# A helical minibinder against a STAS/SEC14 domain

The binder covered a largely helical face of a STAS/SEC14 domain-containing protein from Bacteroidota. Proline, valine, threonine and isoleucine side chains lined the middle of this surface, with charged residues around its rim.

Target sequence: MEVTIDDQDGVIMRRFSGEVCFEDMIESWNRLLTSYPNLKQYKGILTNFLEADIKHEDNNLNGIVEFLKGYLDQLKDLKIAIVMDTPMVTNTIIVGQRVKSLQIKPFSTVEAALQWIEN

Starting binder sequence: SPNFSEEEKEKVALLKEFGISEEEAKEYVEEFKGMNPEDVIEILQAIAEAEHLSPEEKAEAVENLIKHFRKEREAENQ

Computed backbone of the complex, before any changes:
Amino acid sequence: MEVTIDDQDGVIMRRFSGEVCFEDMIESWNRLLTSYPNLKQYKGILTNFLEADIKHEDNNLNGIVEFLKGYLDQLKDLKIAIVMDTPMVTNTIIVGQRVKSLQIKPFSTVEAALQWIEN
Amino acid sequence: SPNFSEEEKEKVALLKEFGISEEEAKEYVEEFKGMNPEDVIEILQAIAEAEHLSPEEKAEAVENLIKHFRKEREAENQ
């Protein structure tokens, strides 16, 4: 598993490749929050799962929801785009509905996700 | 045989918009009656409003939603 975190034009980019488990997702979130202590200057966060193989759907949803609930004050003004293939779109929508104070949406392309974050 | 509530009729109508037969939609609504970690209607509406998904992708997302609810029910029964 590899993850890169960088930023361009006010968007923080989180890109995964290979097999991704729940702990990898949480660790990368912790790295992001440590590396970017002032999220106010950013428009959004784009997570790219297009090259990732996500292993544990049931555990991922509940654990991700509980993690995000711990950071609502830091994340509430950001657009959080998740770029993923079709089978995982439902999981992103469920997470978004369980954490309604956050703006979380799924996209099938990086371009569509960036357009949403910019507008 | 009791009539569906207004909420249950709305769930059936939304499922039919995704290409699910009326008979199948009614079966899903009965299967998940009373289950609510999230508002089912709100999730279905969020799928319908996902403008960057094709109708086929939306239908697949609804099938995955049904599978997700079935897995949650099975976990509760253990």
């Amino acid at each position: 598993m590899e993850v890169t975190i960088d930023d361009q034009d006010g968007v923080i980019m989180r890109r995964f490749s290979g097999e991704v488990c729940f702990e990898d997702m949480i660790e990368s979130w912790n790295r992001l929050l440590t590396s970017y202590p002032n999220l106010k200057q950013y428009k959004g966060i784009l997570t790219n799962f297009l090259e990732a193989d996500i292993k544990h759907e049931d555990n991922n949803l509940n654990g991700i929801v509980e993690f995000l609930k711990g950071y609502l004050d830091q994340l509430k003004d950001l657009k959080i785009a998740i770029v993923m293939d079709t089978p995982m779109v439902t999981n992103t929508i469920i997470v978004g509905q369980r954490v309604k104070s956050l703006q979380i949406k799924p996209f099938s392309t990086v371009e569509a996700a960036l357009q949403w974050i910019e507008n | 045989s009791p009539n569906f509530s207004e909420e249950e009729k709305e769930k059936v109508a939304l499922l039919k918009e995704f290409g699910i037969s009326e008979e199948e939609a009614k079966e899903y609504v009965e299967e998940f009656k009373g289950m609510n970690p999230e508002d089912v209607i709100e999730i279905l509406q969020a799928i319908a409003e996902a403008e960057h998904l094709s109708p086929e992708e939306k239908a697949e997302a609804v099938e995955n939603l049904i599978k997700h609810f079935r897995k949650e029910r099975e976990a509760e029964n253990q």

The 78-residue binder met the target through its third and fourth helices and the loop between them. All structures and effects described here came from modelling, and none was checked by experiment. Each mutant carried two swaps in the binder and was compared with the baseline, the best design up to that point.

## The two helices along the target's nonpolar ridge

The first mutant combined E42P in helix 3 with A50Q in the loop. E42 had formed a salt bridge with target K100, while A50 had no stable contact. The pair was predicted to boost binding, and both swaps entered the baseline. P42 only grazed target Q97, but Q50 lay against target V89, and the binder shifted so that its I43 and A46 met target I93. The longer reach of glutamine or the new seating may have outweighed the lost salt bridge.

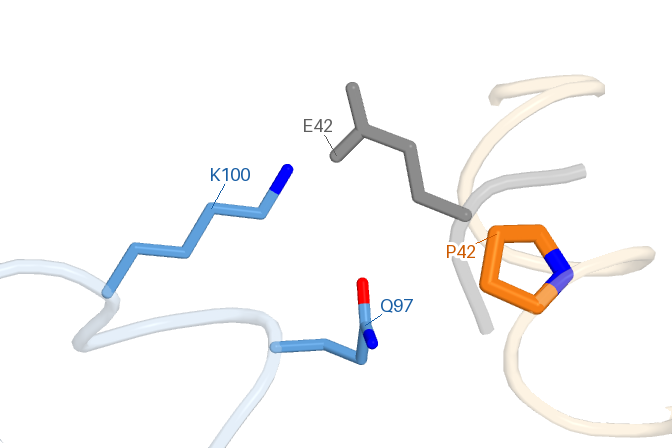
E42P near target Q97 and K100, with the old side chain in gray, the new one in orange and target residues in blue. Dashes in these pictures mark polar contacts in a single prediction; the text follows the consensus of the predictions, so the two can differ.

In helix 4, L65Y and E72N replaced a leucine resting on target I94 and a glutamate paired with target R98. The predicted effect was strongly negative. Y65 only brushed target T90 and I94, N72 made no lasting contact, and the binder moved, losing its new contacts with target V89 and those from I43 and A46 to target I93. An oversized ring and a missing charge could both have contributed.

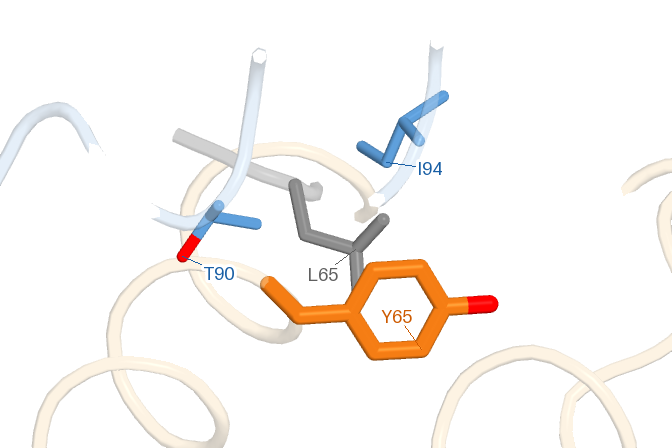
L65Y beside target T90 and I94.

I43V shortened a side chain lying on target I93. It came with A61N, where the alanine had sat against target P87 and hydrogen-bonded through its backbone to target T90. This mutant was predicted to bind far more weakly. V43 touched target I93 and Q97, while N61 met target M88 and hydrogen-bonded to the backbone of target P87, V89 and T90. However, binder Q50, H52 and L53 lost their earlier contacts, suggesting that making room for asparagine disturbed the loop.

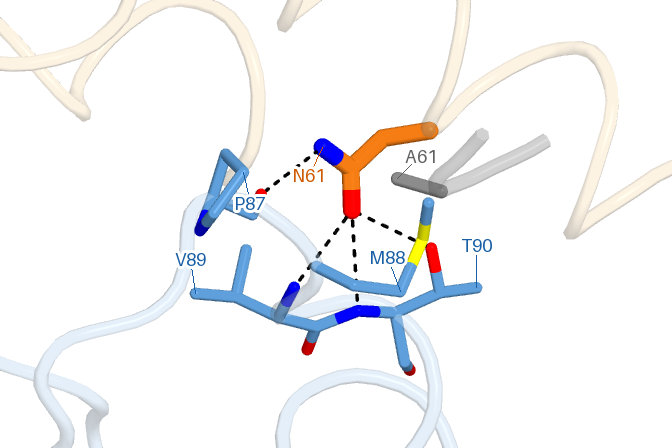
A61N with target P87, M88, V89 and T90.

## The connecting loop and helix 4

H52F and L53Y changed neighboring loop residues: the histidine had contacted target D85 and S108, and the leucine target T86. Together they were predicted to be highly deleterious. The model could not place the binder reliably, leaving no new contacts to interpret. Two aromatic rings may have been a poor match for this polar patch.

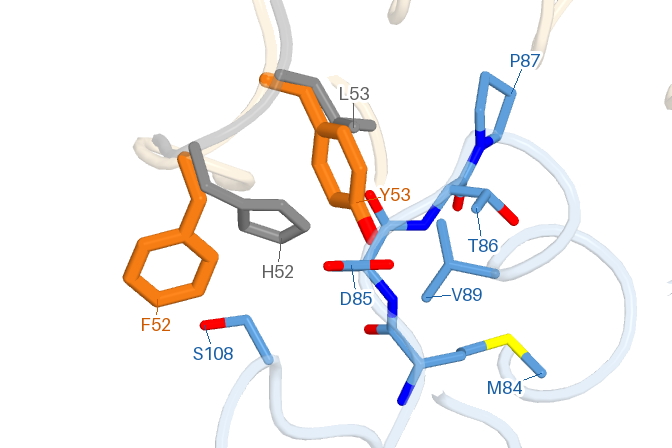
L53Y and H52F overlaid on the baseline pose, near target D85, T86 and S108.

E57A and E60S trimmed two helix 4 glutamates that both leaned on target P87. The swaps were predicted to diminish binding sharply. S60 still reached the proline, but A57 did not, and binder A61 also lost its contact with it. The carbon stems of the glutamates had probably helped to enclose the proline ring.

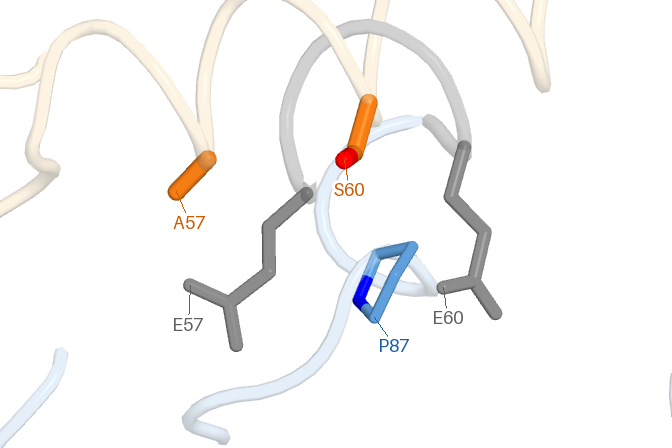
E60S and E57A around target P87.

The next mutant paired I43L, at the contact with target I93, with H68F. H68 had lain against target L61 and I94 and hydrogen-bonded to target R98. Much weaker binding was predicted. L43 spread over target I93, I94 and Q97, and F68 touched the same residues as the histidine, without the hydrogen bond. Further along, binder L53, E57 and E60 came away from target T86 and P87, so the added nonpolar contact may have come at the expense of the overall fit.

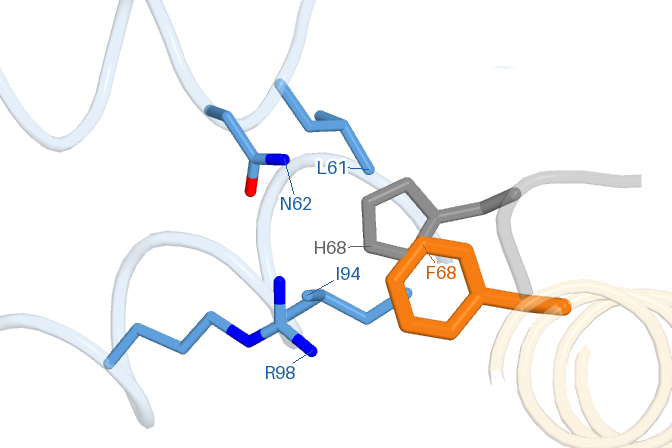
H68F among target L61, N62, I94 and R98.

H52D and A61K introduced charges where histidine had met target D85 and S108 and alanine had met target P87 and T90. The predicted effect was large and negative, and no dependable binding arrangement emerged. Aspartate could have been repelled by target D85, and lysine may have been too long for the alanine's place.

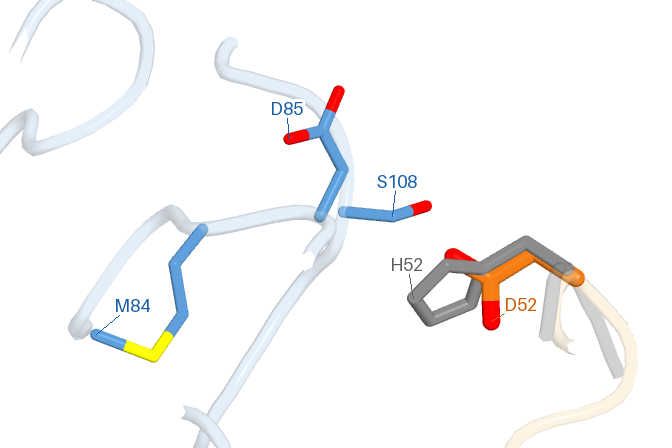
H52D overlaid on the baseline pose, near target M84, D85 and S108.

Toward the end of helix 4, K71E and E72N replaced a lysine hydrogen-bonded to the backbone of target N59 and the glutamate paired with target R98. This combination was predicted to diminish binding greatly. E71 found no consistent partner, and N72 only skimmed target N59. Losing both polar links plausibly loosened this end of the helix.

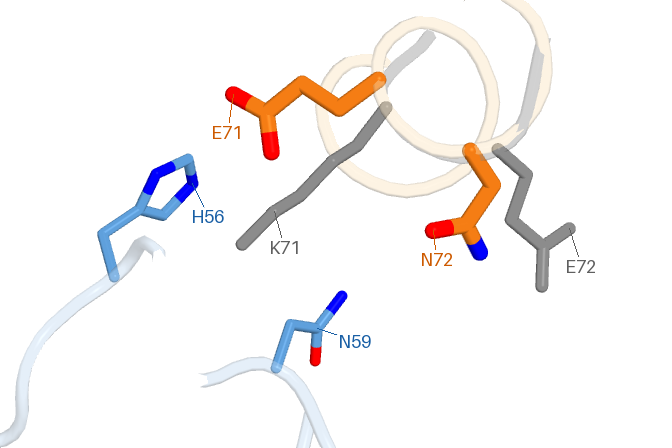
K71E and E72N near target H56 and N59, with the baseline binder overlaid on the mutant's pose.

F4K altered a residue with no regular target contact, and E60R reversed the charge of a side chain resting on target P87. The mutant was predicted to bind much more weakly. K4 stayed clear of the target, R60 moved to target T86, and binder Q50, L53 and K67 lost contacts. Arginine may have disrupted the fit around the proline, although an effect of K4 on the binder's fold could not be excluded.

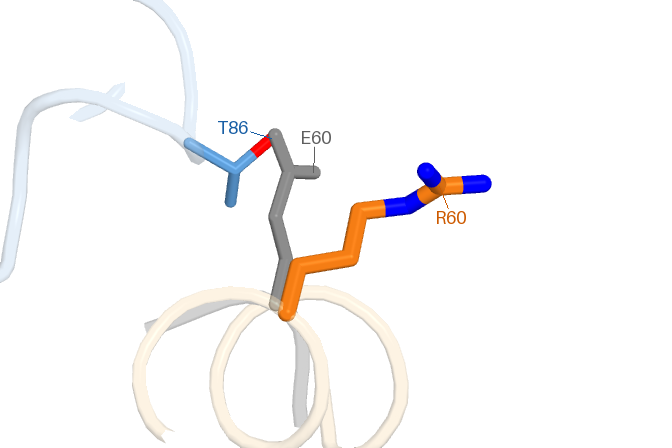
E60R beside target T86, with the baseline binder overlaid on the mutant's pose.

## The center of the interface and its rim

A61H and N64I changed two residues facing target P87 and T90, where N64 had hydrogen-bonded to the proline's backbone and rested on the threonine. They were predicted to be severely deleterious, and the binder's position became uncertain. Histidine may have crowded the site, while the isoleucine side chain could not supply asparagine's hydrogen bond.

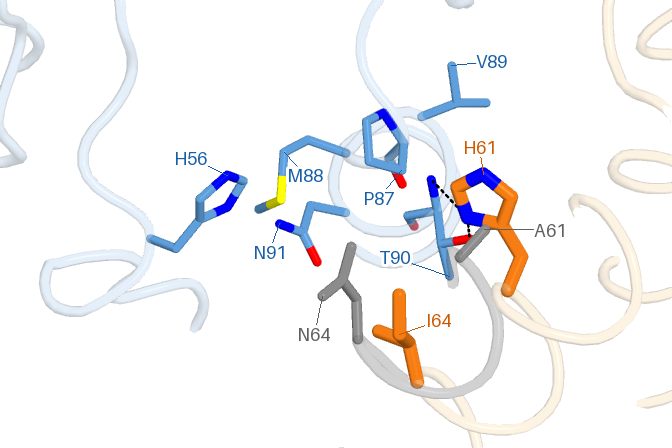
A61H and N64I near target P87, M88, V89, T90 and N91.

I47F and L65F put rings in place of an isoleucine that had only grazed target T90 and I93 and the leucine on target I94. The predicted effect was again strongly negative. No trustworthy complex was obtained, possibly because the rings overfilled the space between the helices and the target.

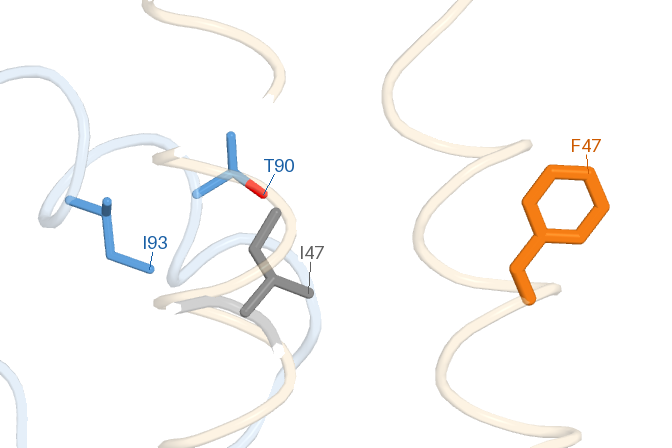
I47F overlaid on the baseline pose, beside target T90 and I93.

A46I enlarged a residue touching target I93, and E72Q neutralized the partner of target R98. These swaps were predicted to diminish binding. I46 kept the same contact as alanine, whereas Q72 scarcely reached the arginine. The missing salt bridge was the likelier cause, as with the E72N mutants, though it was never removed alone.

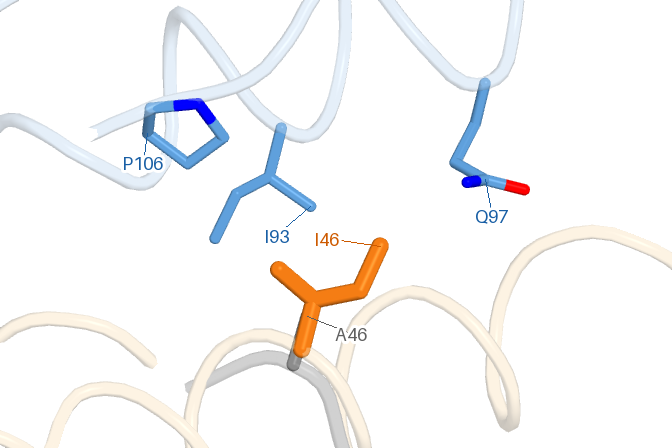
A46I with target I93, Q97 and P106.

I43V, at the contact with target I93, was next combined with H68E, replacing the histidine that had touched target L61, I94 and R98. This mutant was predicted to bind more tightly, and both swaps joined the baseline. V43 covered target I93 and I94, while E68 lay against target H56 and L61 and hydrogen-bonded to that histidine. Binder E38 also gained a salt bridge with target K100, and P42 settled on target Q97. Glutamate may have suited the partly polar rim, but neither swap was isolated. The result did suggest that valine had not been the main problem in the earlier I43V mutant.

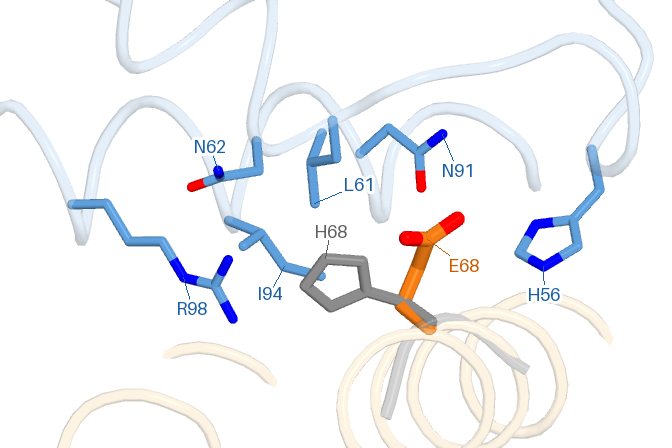
H68E among target H56, L61, I94 and R98.

## The stretch from target P87 to I94

On this baseline, A61N and L65F replaced the alanine at target P87 and T90 and the leucine at target I94. A large loss of binding was predicted. N61 again hydrogen-bonded to the target backbone and F65 stayed on target I94, but the salt bridges from binder E38 and D39 to target K100 and R98 disappeared. The larger side chains may have pushed helix 3 out of position.

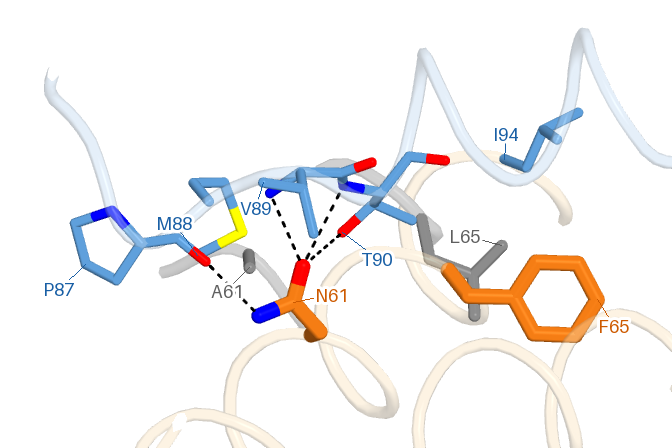
A61N and L65F with target P87, M88, V89, T90 and I94.

G34E, at a helix 2 position without a stable target contact, accompanied A61N at the site facing target P87 and T90. The pair was predicted to be very deleterious. E34 made no lasting contact either, and although N61 formed its hydrogen bonds, binder Q50 and H52 lost their partners. This pointed toward asparagine, though replacing glycine could also have strained the fold.

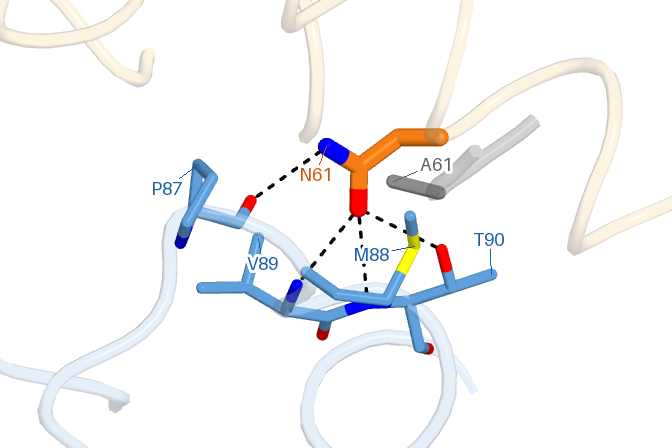
A61N, from the mutant with G34E, beside target P87, M88, V89 and T90.

Another mutant joined H52F, where histidine had contacted target D85 and S108, to A61N, where alanine had met target P87 and T90. It was predicted to bind more weakly, though the drop was smaller than for the preceding A61N mutants. F52 lay on target V89 and S108, and N61 kept its usual hydrogen bonds, while binder Q50 left target V89 and E60 left target P87. The ring may have partly compensated by covering the valine.

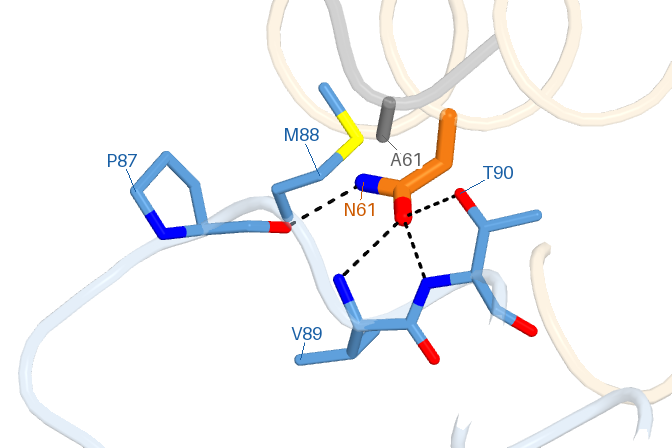
A61N, from the mutant with H52F, beside target P87, M88, V89 and T90.

S5E changed a loop residue with no regular target contact, and A61N again replaced the alanine against target P87 and T90. The predicted effect was heavily negative. E5 remained off the interface and N61 made the same hydrogen bonds, but binder E38, V43 and Q50 lost contacts with target K100, I94 and V89, respectively. Across all its pairings, asparagine seemed to gain local hydrogen bonds at the cost of the wider fit.

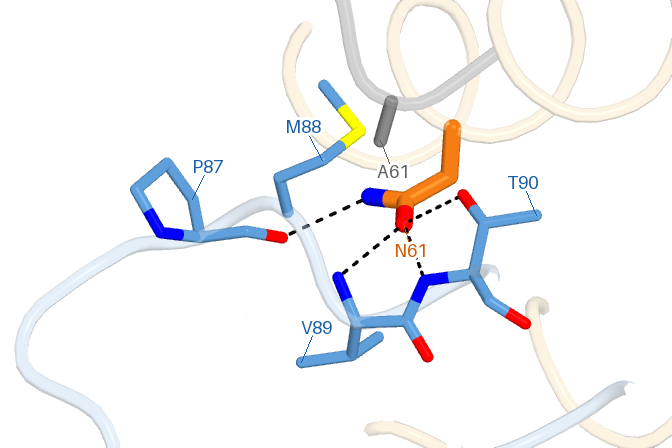
A61N, from the mutant with S5E, beside target P87, M88, V89 and T90.

## The whole interface

The best design carried E42P, I43V, A50Q and H68E. Its interface was modelled with confidence, and it was predicted to bind far more tightly than the starting design.

Final binder sequence: SPNFSEEEKEKVALLKEFGISEEEAKEYVEEFKGMNPEDVIPVLQAIAEQEHLSPEEKAEAVENLIKEFRKEREAENQ

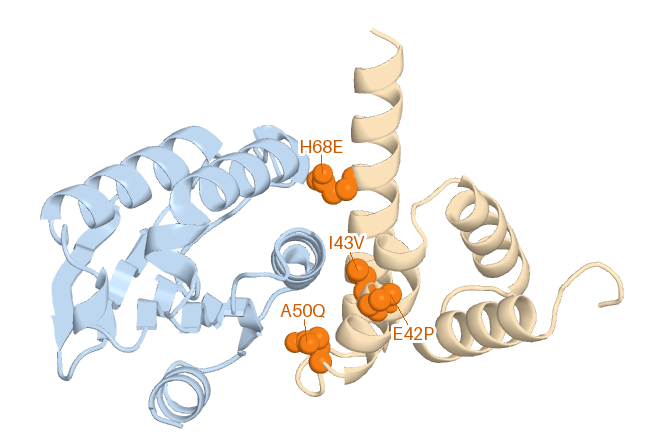
The final complex, with the target in pale blue, the binder in pale orange and side chains that differ from the start as orange spheres.

The predictions favored compact nonpolar side chains along the target's ridge: binder V43, A46 and L65 over target I93 and I94, with P42 on target Q97 and Q50 reaching target V89. Around target P87 and T90, they favored a small residue at binder position 61, hydrogen-bonding N64, and the long side chains of E57 and E60. In the loop, binder H52 and L53 covered target D85, S108 and T86.

At the rim, the favored arrangement set the acidic binder residues E38, D39 and E72 against target K100 and R98, with binder K67, E68 and K71 gathered around target H56. Although every swap was made in a pair, the predictions argued against enlarging binder position 61, placing aromatic rings at 47, 53 or 65, replacing H52, shortening the glutamates around target P87, and removing the charge at binder position 72.